The starting design was an 84-residue helical minibinder against a possible transcriptional regulator from Rhodococcus. It sat with its second helix across the target surface, supported by the first helix and, more lightly, the third. All structures and changes in binding described here were computed, and none was measured.

Target: MSPSSATPARCSIARTLELLGDKWTLLIVRDAFWGHSRFSEFTRSLGVASDVLTARLAMLVDEGILERRAYRQEGSRERLEYVLTEKGKQLHVVIGALGQFGRDHLPRPGSTSPEYSDETTGEAVSLAFVTDDGRRVSASTLHVQQGTPAPAADPQG

Starting binder: MDEEEKEIIMEAIKAMTPVEGSGNLADDLQEVYENPDSPKNIEILEEVEEEIKKKIETNPDEKEIIEFALELVQELIKLIKKRQ

The predicted pose of the binder on its target:
């Protein structure tokens, strides 16, 4: 039995990829963080086919990443927009990590990348692993334990 | 709303999405698609119909696709009113 036949839903990374493993899904979340909230804004920004976008937005709503919220512009009827939920906002570090990797390791002349800063101080920020007391952990000392897929019976108990 | 009606509105969304300045129209059609039994849908679609008619005059280079979308919206309005 190869590791690929294990139950990937138990691995937290695999579970996340079941939700986010499509590039349109991640780019929609990115756009939502950048203030896009209307169907037409997503289509214009991404150039994705309308039926693909509709299916991805529906999935993000079903999973509780986005929610439909009423809004009204002056002189207009009430409309619905897509906004990040509190669960969806937890994806900011995921989007930031993708952007940091792309900027640092996939450079292209003339390309742009998102830049992050602390709104209060104006200081540029980047992602890092930190201890509970806030000390940054060097990549050279970072340790990760390897997980194995659980069999049908739970060996850990 | 039945599957035929859902297909008609998705075609209207596809037709209007690339049209310059049509963002509100695509957004409104998407709302109808997502909420097929909403009592607001007739009002929404009638507003969309009127805006599409105006768009024909302002976007002559896109007239053929806009007229196609207009026909789809008009058919959808007819189907929904017939059911009610």
């Amino acid at each position: 039995m190869s590791p690929s036949s294990a139950t990937p839903a138990r691995c937290s990374i695999a579970r996340t990829l079941e939700l986010l493993g499509d590039k349109w899904t991640l780019l929609i979340v990115r756009d939502a963080f950048w203030g896009h909230s209307r169907f037409s804004e997503f289509t214009r920004s991404l150039g994705v086919a309308s039926d693909v976008l509709t299916a991805r937005l529906a999935m993000l709503v079903d999973e509780g990443i986005l929610e439909r919220r009423a809004y009204r512009q002056e002189g207009s009827r009430e409309r619905l927009e897509y906004v990040l939920t509190e669960k969806g906002k937890q994806l900011h570090v995921v989007i930031g990590a993708l952007g940091q990797f792309g900027r640092d390791h996939l450079p292209r002349p003339g390309s742009t990348s998102p830049e992050y800063s602390d709104e209060t101080t104006g200081e540029a920020v980047s992602l890092a692993f930190v201890t509970d007391d806030g000390r940054r952990v060097s990549a050279s000392t970072l340790h990760v334990q390897q997980g194995t897929p659980a069999p049908a019976a739970d060996p850990q108990g | 709303m039945d599957e035929e009606e859902k297909e008609i509105i998705m075609e209207a969304i596809k037709a209007m999405t690339p049209v310059e300045g049509s963002g509100n129209l695509a957004d409104d059609l998407q709302e109808v698609y997502e909420n097929p039994d909403s009592p607001k849908n007739i009002e929404i679609l009638e507003e969309v119909e009127e805006e599409i008619k105006k768009k024909i005059e302002t976007n002559p280079d896109e007239k053929e696709i806009i007229e196609f979308a207009l026909e789809l919206v008009q058919e959808l309005i007819k189907l929904i009113k017939k059911r009610q």

On the binder's first helix, M10, I13, K14 and T17 met the target's F39, T43, S50, D51 and T54. On the second, D27 hydrogen-bonded to the backbone of target F39 and S40, while Q30 reached target F39, T54 and Y82. The binder's D28, E31, E34 and E47 formed salt bridges to a cluster of target arginines, R68, R77 and R79. Each step made substitutions in the binder and was compared with the reference, meaning the best design up to that point.

Step 1 made K40R and E47S in the third helix. K40 had only grazed the target's E78, whereas E47 had a salt bridge to its R77. Predicted affinity fell. S47 made no lasting contact, and R40 hydrogen-bonded to the backbone of target E78 but lay close to R77. Removing an acid and bringing a positive charge near that arginine probably made a poor exchange.

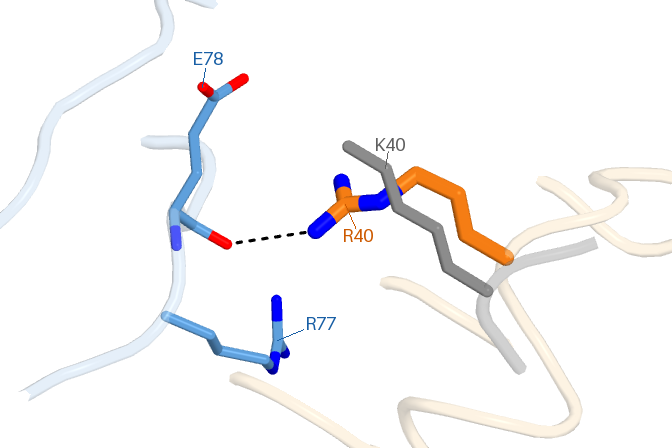
K40R near target R77 and E78, with the old side chain in gray, the new one in orange and target residues in blue. Only one of the repeated predictions is pictured each time, with dashes for its possible hydrogen bonds; only those that persist from model to model count as bonds in the text.

Step 2 combined G23A, E31L, E34F and K40Y. G23 and K40 had been marginal contacts, but E31 had paired with target R77 and leaned on L80, and E34 had bonded to target R68 and Y82. The modelled interface deteriorated sharply. L31 kept L80, F34 spread over target T54, A58, R68 and L80, and A23 and Y40 offered little. The added nonpolar contact apparently could not repay the lost charge pairing.

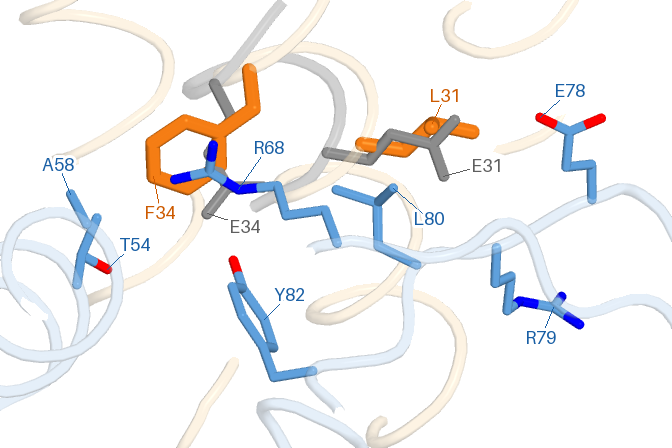
E34F and E31L among target T54, A58, R68, L80 and Y82.

In step 3 the substitutions were T17L, D28E, E31Y and E34S. T17 had touched target T43 and hydrogen-bonded to S50, while the three acids had engaged the target's arginines. Predicted affinity fell steeply, and the variant could not be placed reliably. Crowding at binder position 17 and the loss of acids were both plausible causes.

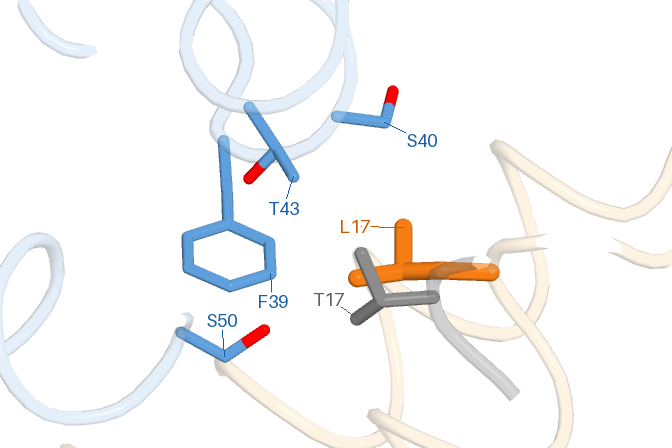
T17L beside target F39, S40, T43 and S50.

Step 4 tried T17W with G23S, replacing the threonine by target T43 and S50 and the glycine that skimmed target S40 and R44. The result was a large fall in predicted affinity, with no dependable binding arrangement. Both side chains had grown, so lack of room was a reasonable guess, especially for tryptophan.

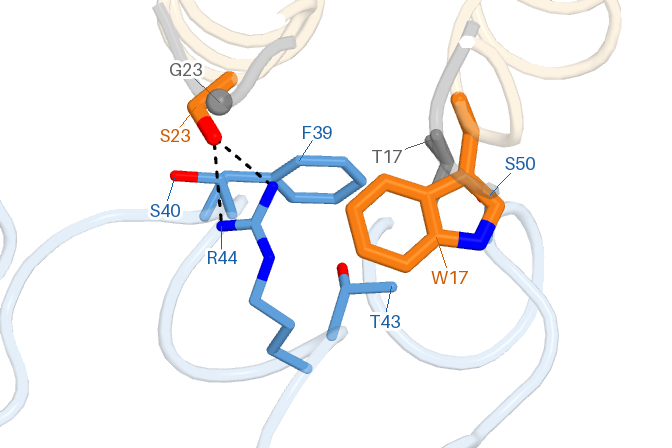
T17W and G23S with target S40, T43, R44 and S50.

Step 5 introduced D27N, D28K, E31I and E34I along the second helix. D27 had held the backbone of target F39 and S40, and the others had supplied salt bridges to the arginine cluster. The modelled interface deteriorated severely, leaving the binder's position uncertain. Stripping four negative charges and adding a positive one likely spoiled the match to this basic surface.

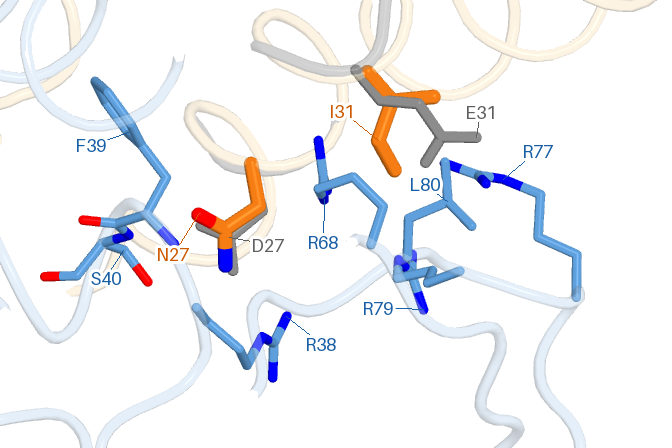
D27N and E31I laid onto the earlier design's pose, near target R38, F39, S40, R77 and L80.

Step 6 paired Y33K with E47M. Y33 had rested against target T54, and E47 had paired with target R77. Predicted affinity dropped a long way. K33 hardly reached T54, and M47 touched R77 without a salt bridge. Binder K14 also lost target D51, and Q30 its packing against T54, suggesting that the tyrosine had helped seat its neighbours, though the lost acid may have mattered too.

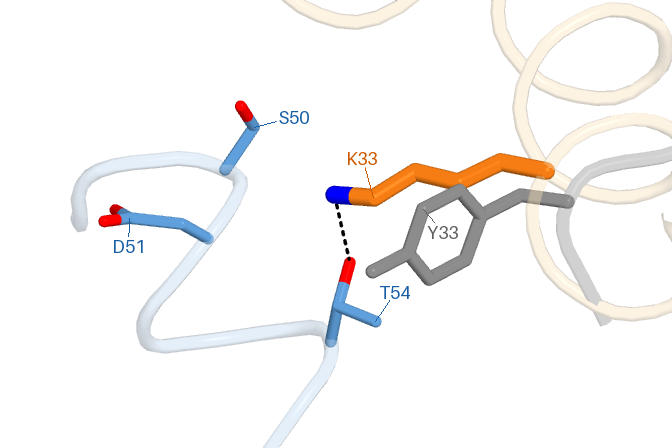
Y33K facing target S50, D51 and T54.

N24H and D28A came in step 7. N24 had lain against target R79, and D28 had bridged target R77 and R79. Here the modelled interface deteriorated greatly, and no trustworthy placement emerged. Alanine cannot pair with either arginine, which made it the likelier culprit, but the histidine was not tested separately.

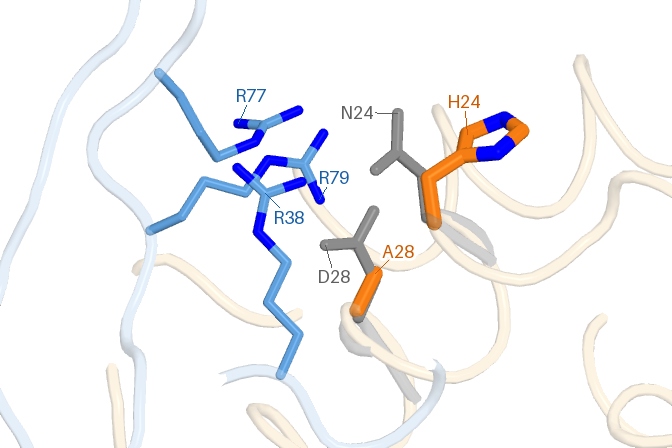
D28A and N24H by target R38, R77 and R79.

Step 8 made D27E and E31K, changing the aspartate bonded to target F39 and S40 and the glutamate that met target R77 and L80. Predicted affinity fell heavily, again without a reliable model of the complex. The lysine would be expected to repel nearby arginines, and glutamate may have been too long for the backbone hydrogen bonds.

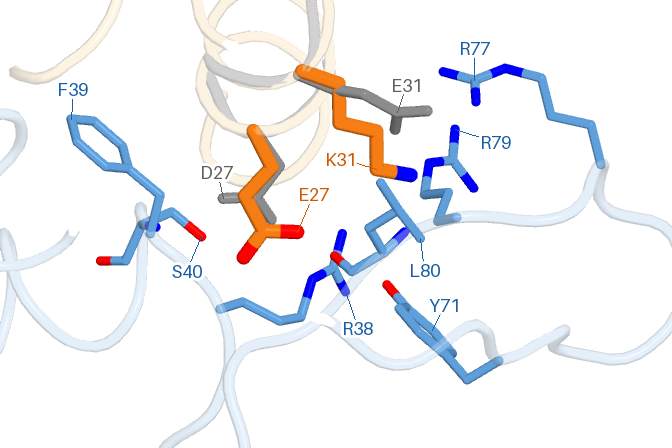
D27E and E31K laid onto the earlier design's pose, with target F39, S40, R77, R79 and L80.

Step 9 brought N24Q and A26L. N24 had contacted target R79, while A26 had only brushed target F39. Predicted affinity rose, and this variant became the reference. Q24 stayed against R79 and added a hydrogen bond to it, while L26 lightly touched target F39 and S40. The backbone of binder G23 gained a hydrogen bond to S40, although T17 lost target T43. The longer amide's reach and a snugger seating of the start of the second helix could each have helped.

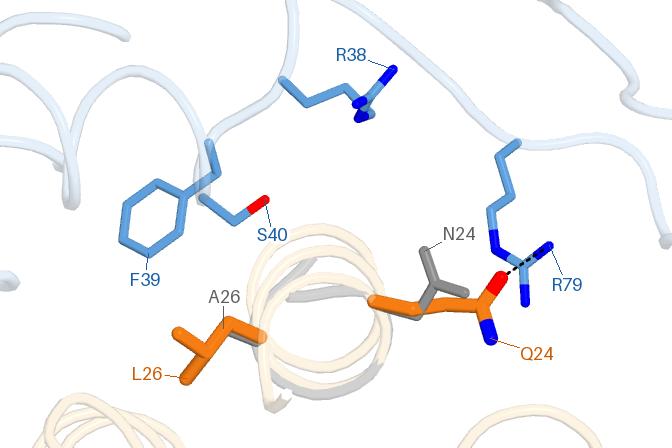
N24Q and A26L near target R38, F39, S40 and R79.

Step 10 applied E11R and T17V to the first helix. E11 had no consistent target contact, and T17 now had just its hydrogen bond to target S50. The modelled interface improved, so both substitutions were carried forward. V17 gave up that bond but regained contact with target T43, while R11 stayed clear of the target. Valine is nearly threonine's shape, so a compact nonpolar group seemed to suit a spot where leucine and tryptophan may have been too large. An indirect contribution from R11 remained possible.

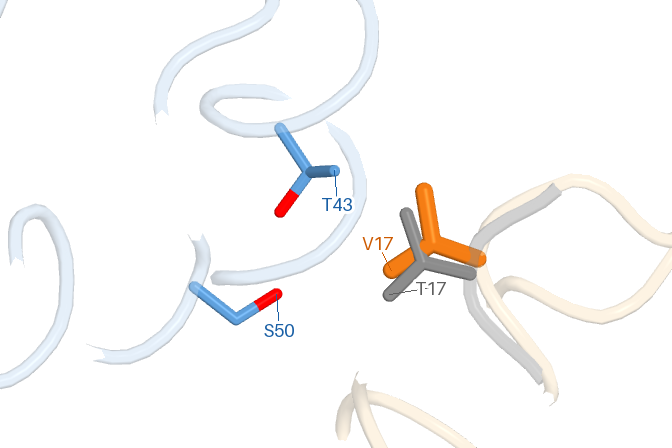
T17V with target T43 and S50.

Step 11 tested K14N and Q30N. K14 had a salt bridge to target D51, and Q30 had touched target F39 and T54 and hydrogen-bonded to T54 and Y82. Predicted affinity was essentially unchanged, and the reference stayed. N14 found a hydrogen bond to target S50, and N30 kept F39 and its predecessor's hydrogen bonds. Binder E31 switched from target R77 to R68, which E34 released. The polar contacts seemed to have rearranged at little net cost.

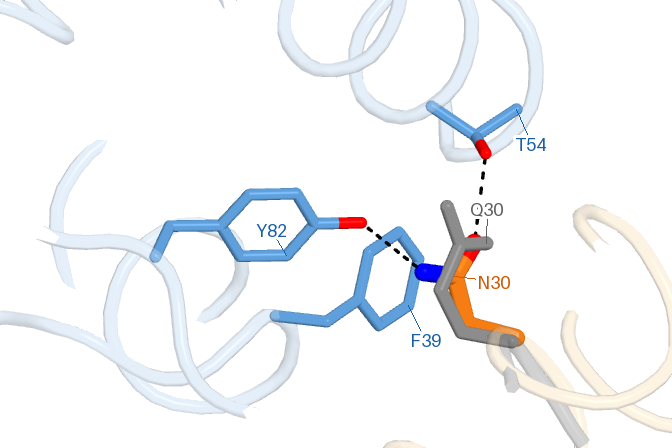
Q30N among target F39, T54 and Y82.

For step 12 the substitutions were D27Q and N35I. D27 had lain against target R38 and bonded to the F39 and S40 backbone and to the S40 side chain. N35, in a loop, had scarcely reached target L80. A large fall in predicted affinity followed. Although I35 settled against L80 and Q27 kept most of the old contacts, the bond to the S40 backbone was gone. That pointed to a need for aspartate's short reach and negative charge beside R38, without proving it.

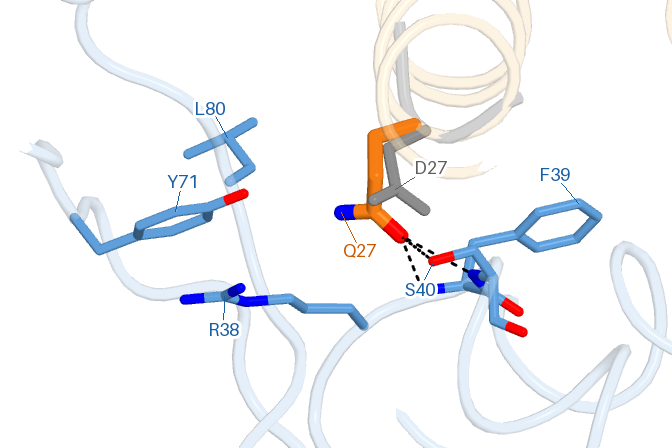
D27Q beside target R38, F39 and S40.

Step 13 combined G23P and Q30L. The G23 backbone had hydrogen-bonded to target S40, and the Q30 side chain to target T54 and Y82. The modelled interface deteriorated markedly. P23 lost its bond, and L30 fitted against target F39, T54 and Y82 with no way to hydrogen-bond. Binder E34 lost its bond to Y82 as well. Polar groups left without partners probably contributed, as may proline's restricted backbone.

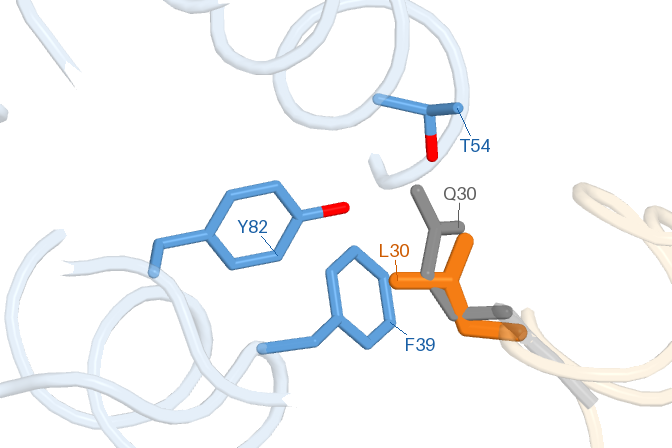
Q30L against target F39, T54 and Y82.

Step 14 made I13V, Q24S, E34D and N35L. I13 had contacted target F39, Q24 target R79, and E34 target R68 and Y82, with N35 just at the edge of target L80. Predicted affinity declined. V13 and D34 kept their main partners and L35 gained L80, but S24 nearly lost R79, and binder Q30 lost its hydrogen bond to Y82. Shortening three side chains at once may have loosened the fit.

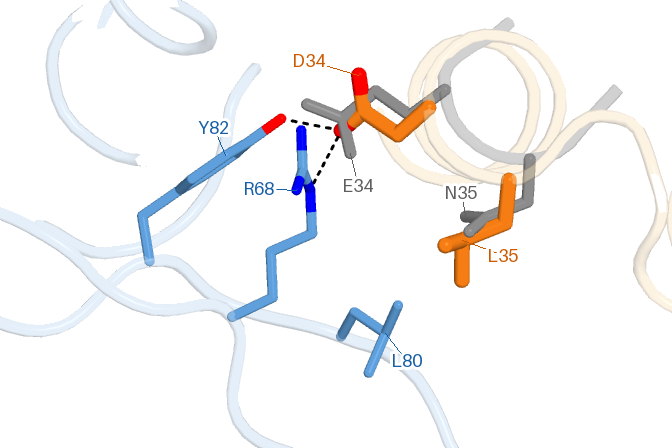
E34D and N35L near target R68, L80 and Y82.

Step 15 introduced Q24D, Q30W, E31F and E34Y. Q24 had touched target R79, Q30 had sat among target F39, T54 and Y82, and the glutamates had paired with target R77 and R68. Predicted affinity fell substantially. D24 formed salt bridges to target R38 and R79, all three rings reached target L80, and W30 still bonded to Y82. However, binder G23 lost its bond to target S40, and D27 its bond to the F39 backbone. The bulky rings may have shifted the helix off these anchors, besides displacing the glutamates.

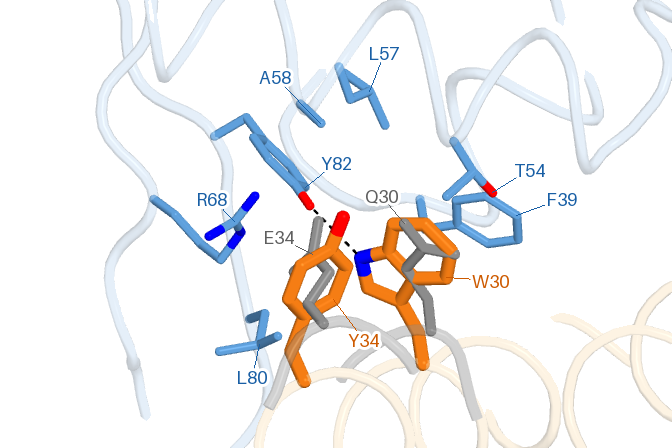
Q30W and E34Y with target F39, T54, R68, L80 and Y82.

L26I and E31A made up step 16. L26 had by then been resting against target S40, and E31 against target L80, with a salt bridge to R77. The modelled interface deteriorated by a wide margin. I26 moved onto target F39, while binder I13 lost that contact, and A31 had no steady partner. Losing both the charge and the reach of E31 was a likely cause, possibly compounded by isoleucine's different branching.

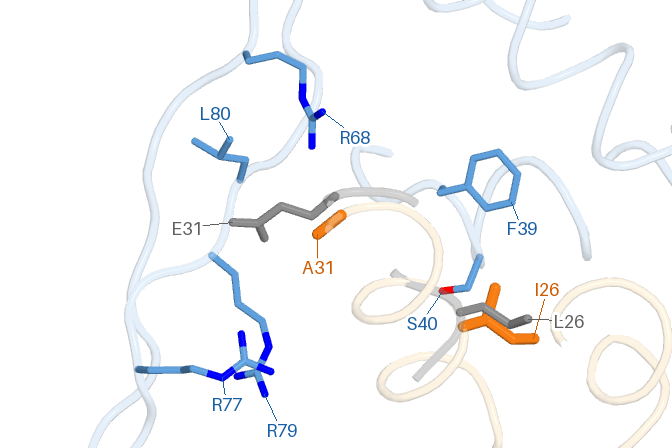
L26I and E31A near target F39, S40, R77 and L80.

Step 17 combined V19I, Q30H, E34M and D61E. The loop residues V19 and D61 had no stable target contacts. Q30 had bonded to target T54 and Y82, and E34 to target R68 and Y82. Predicted affinity rose, and all four passed into the reference. H30 lay against target F39, T54 and Y82 while keeping a hydrogen bond to Y82, and M34 reached target A58. I19 grazed target R44, and E61 made no contact. Histidine plausibly offered both a modest ring and a polar partner. Binder E31 also moved from target R77 to R68, which may explain why E34 could be spared here, though no substitution was isolated.

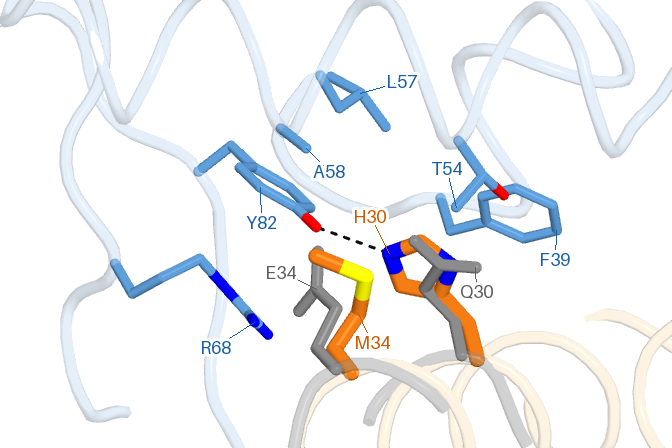
Q30H and E34M among target F39, T54, A58, R68 and Y82.

Step 18 tried E31P and Y33V. E31 had been paired with target R68 and touching L80, and Y33 had lain against target T54. There was a steep fall in predicted affinity. P31 kept only L80, V33 hardly met T54, and binder H30 lost T54 too. The salt bridge from binder D27 to target R38, present in that reference, also disappeared. Proline tends to disrupt a helix, so distortion probably added to the loss of charge and bulk.

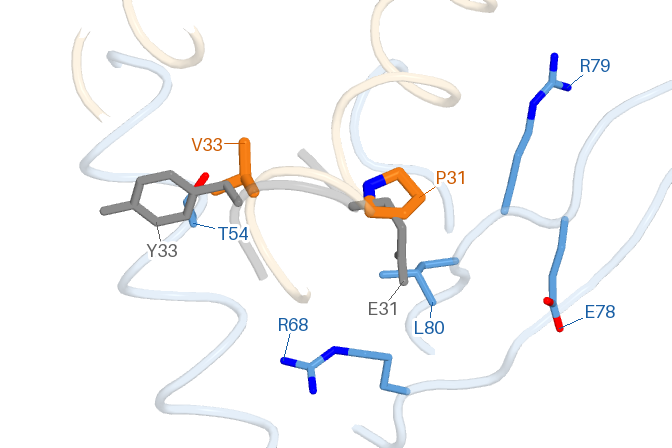
E31P and Y33V with target T54, R68 and L80.

The best design overall was the one from step 17, carrying E11R, T17V, V19I, N24Q, A26L, Q30H, E34M and D61E. Its predicted affinity was far above that of the start, and its interface was modelled with confidence.

Final binder: MDEEEKEIIMRAIKAMVPIEGSGQLLDDLHEVYMNPDSPKNIEILEEVEEEIKKKIETNPEEKEIIEFALELVQELIKLIKKRQ

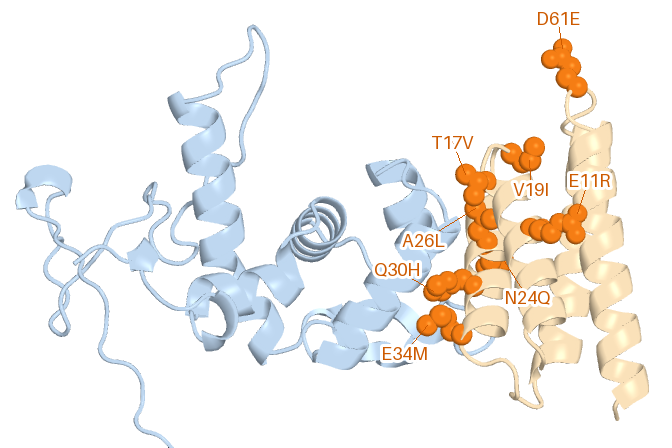
The whole final complex, with the target in pale blue, the binder in pale orange and side chains that differ from the start as orange spheres.

Since substitutions always came in groups, the lessons for single positions are inferences. The predictions favored a binder whose second helix carries the interface and stays acidic toward the target's arginines. That meant aspartate at 27 for target R38 and the F39 and S40 backbone, aspartate at 28 for target R77 and R79, and glutamate at 31 for target R68 or R77, backed by binder E47. Binder position 30 suited a moderate-sized side chain able to hydrogen-bond to target Y82, with Y33 covering target T54. Methionine served at 34 when E31 paired with target R68.

Around that core, the predictions favored glutamine at binder position 24 for target R79, glycine at 23, leucine at 26 and a compact valine at 17, with M10 and I13 retained against target S50, D51 and F39. They disfavored positive charge facing the arginine cluster, any replacement tried for D27 or E31, bulk at 17, proline in the second helix, and exchanging several polar anchors for large hydrophobic side chains.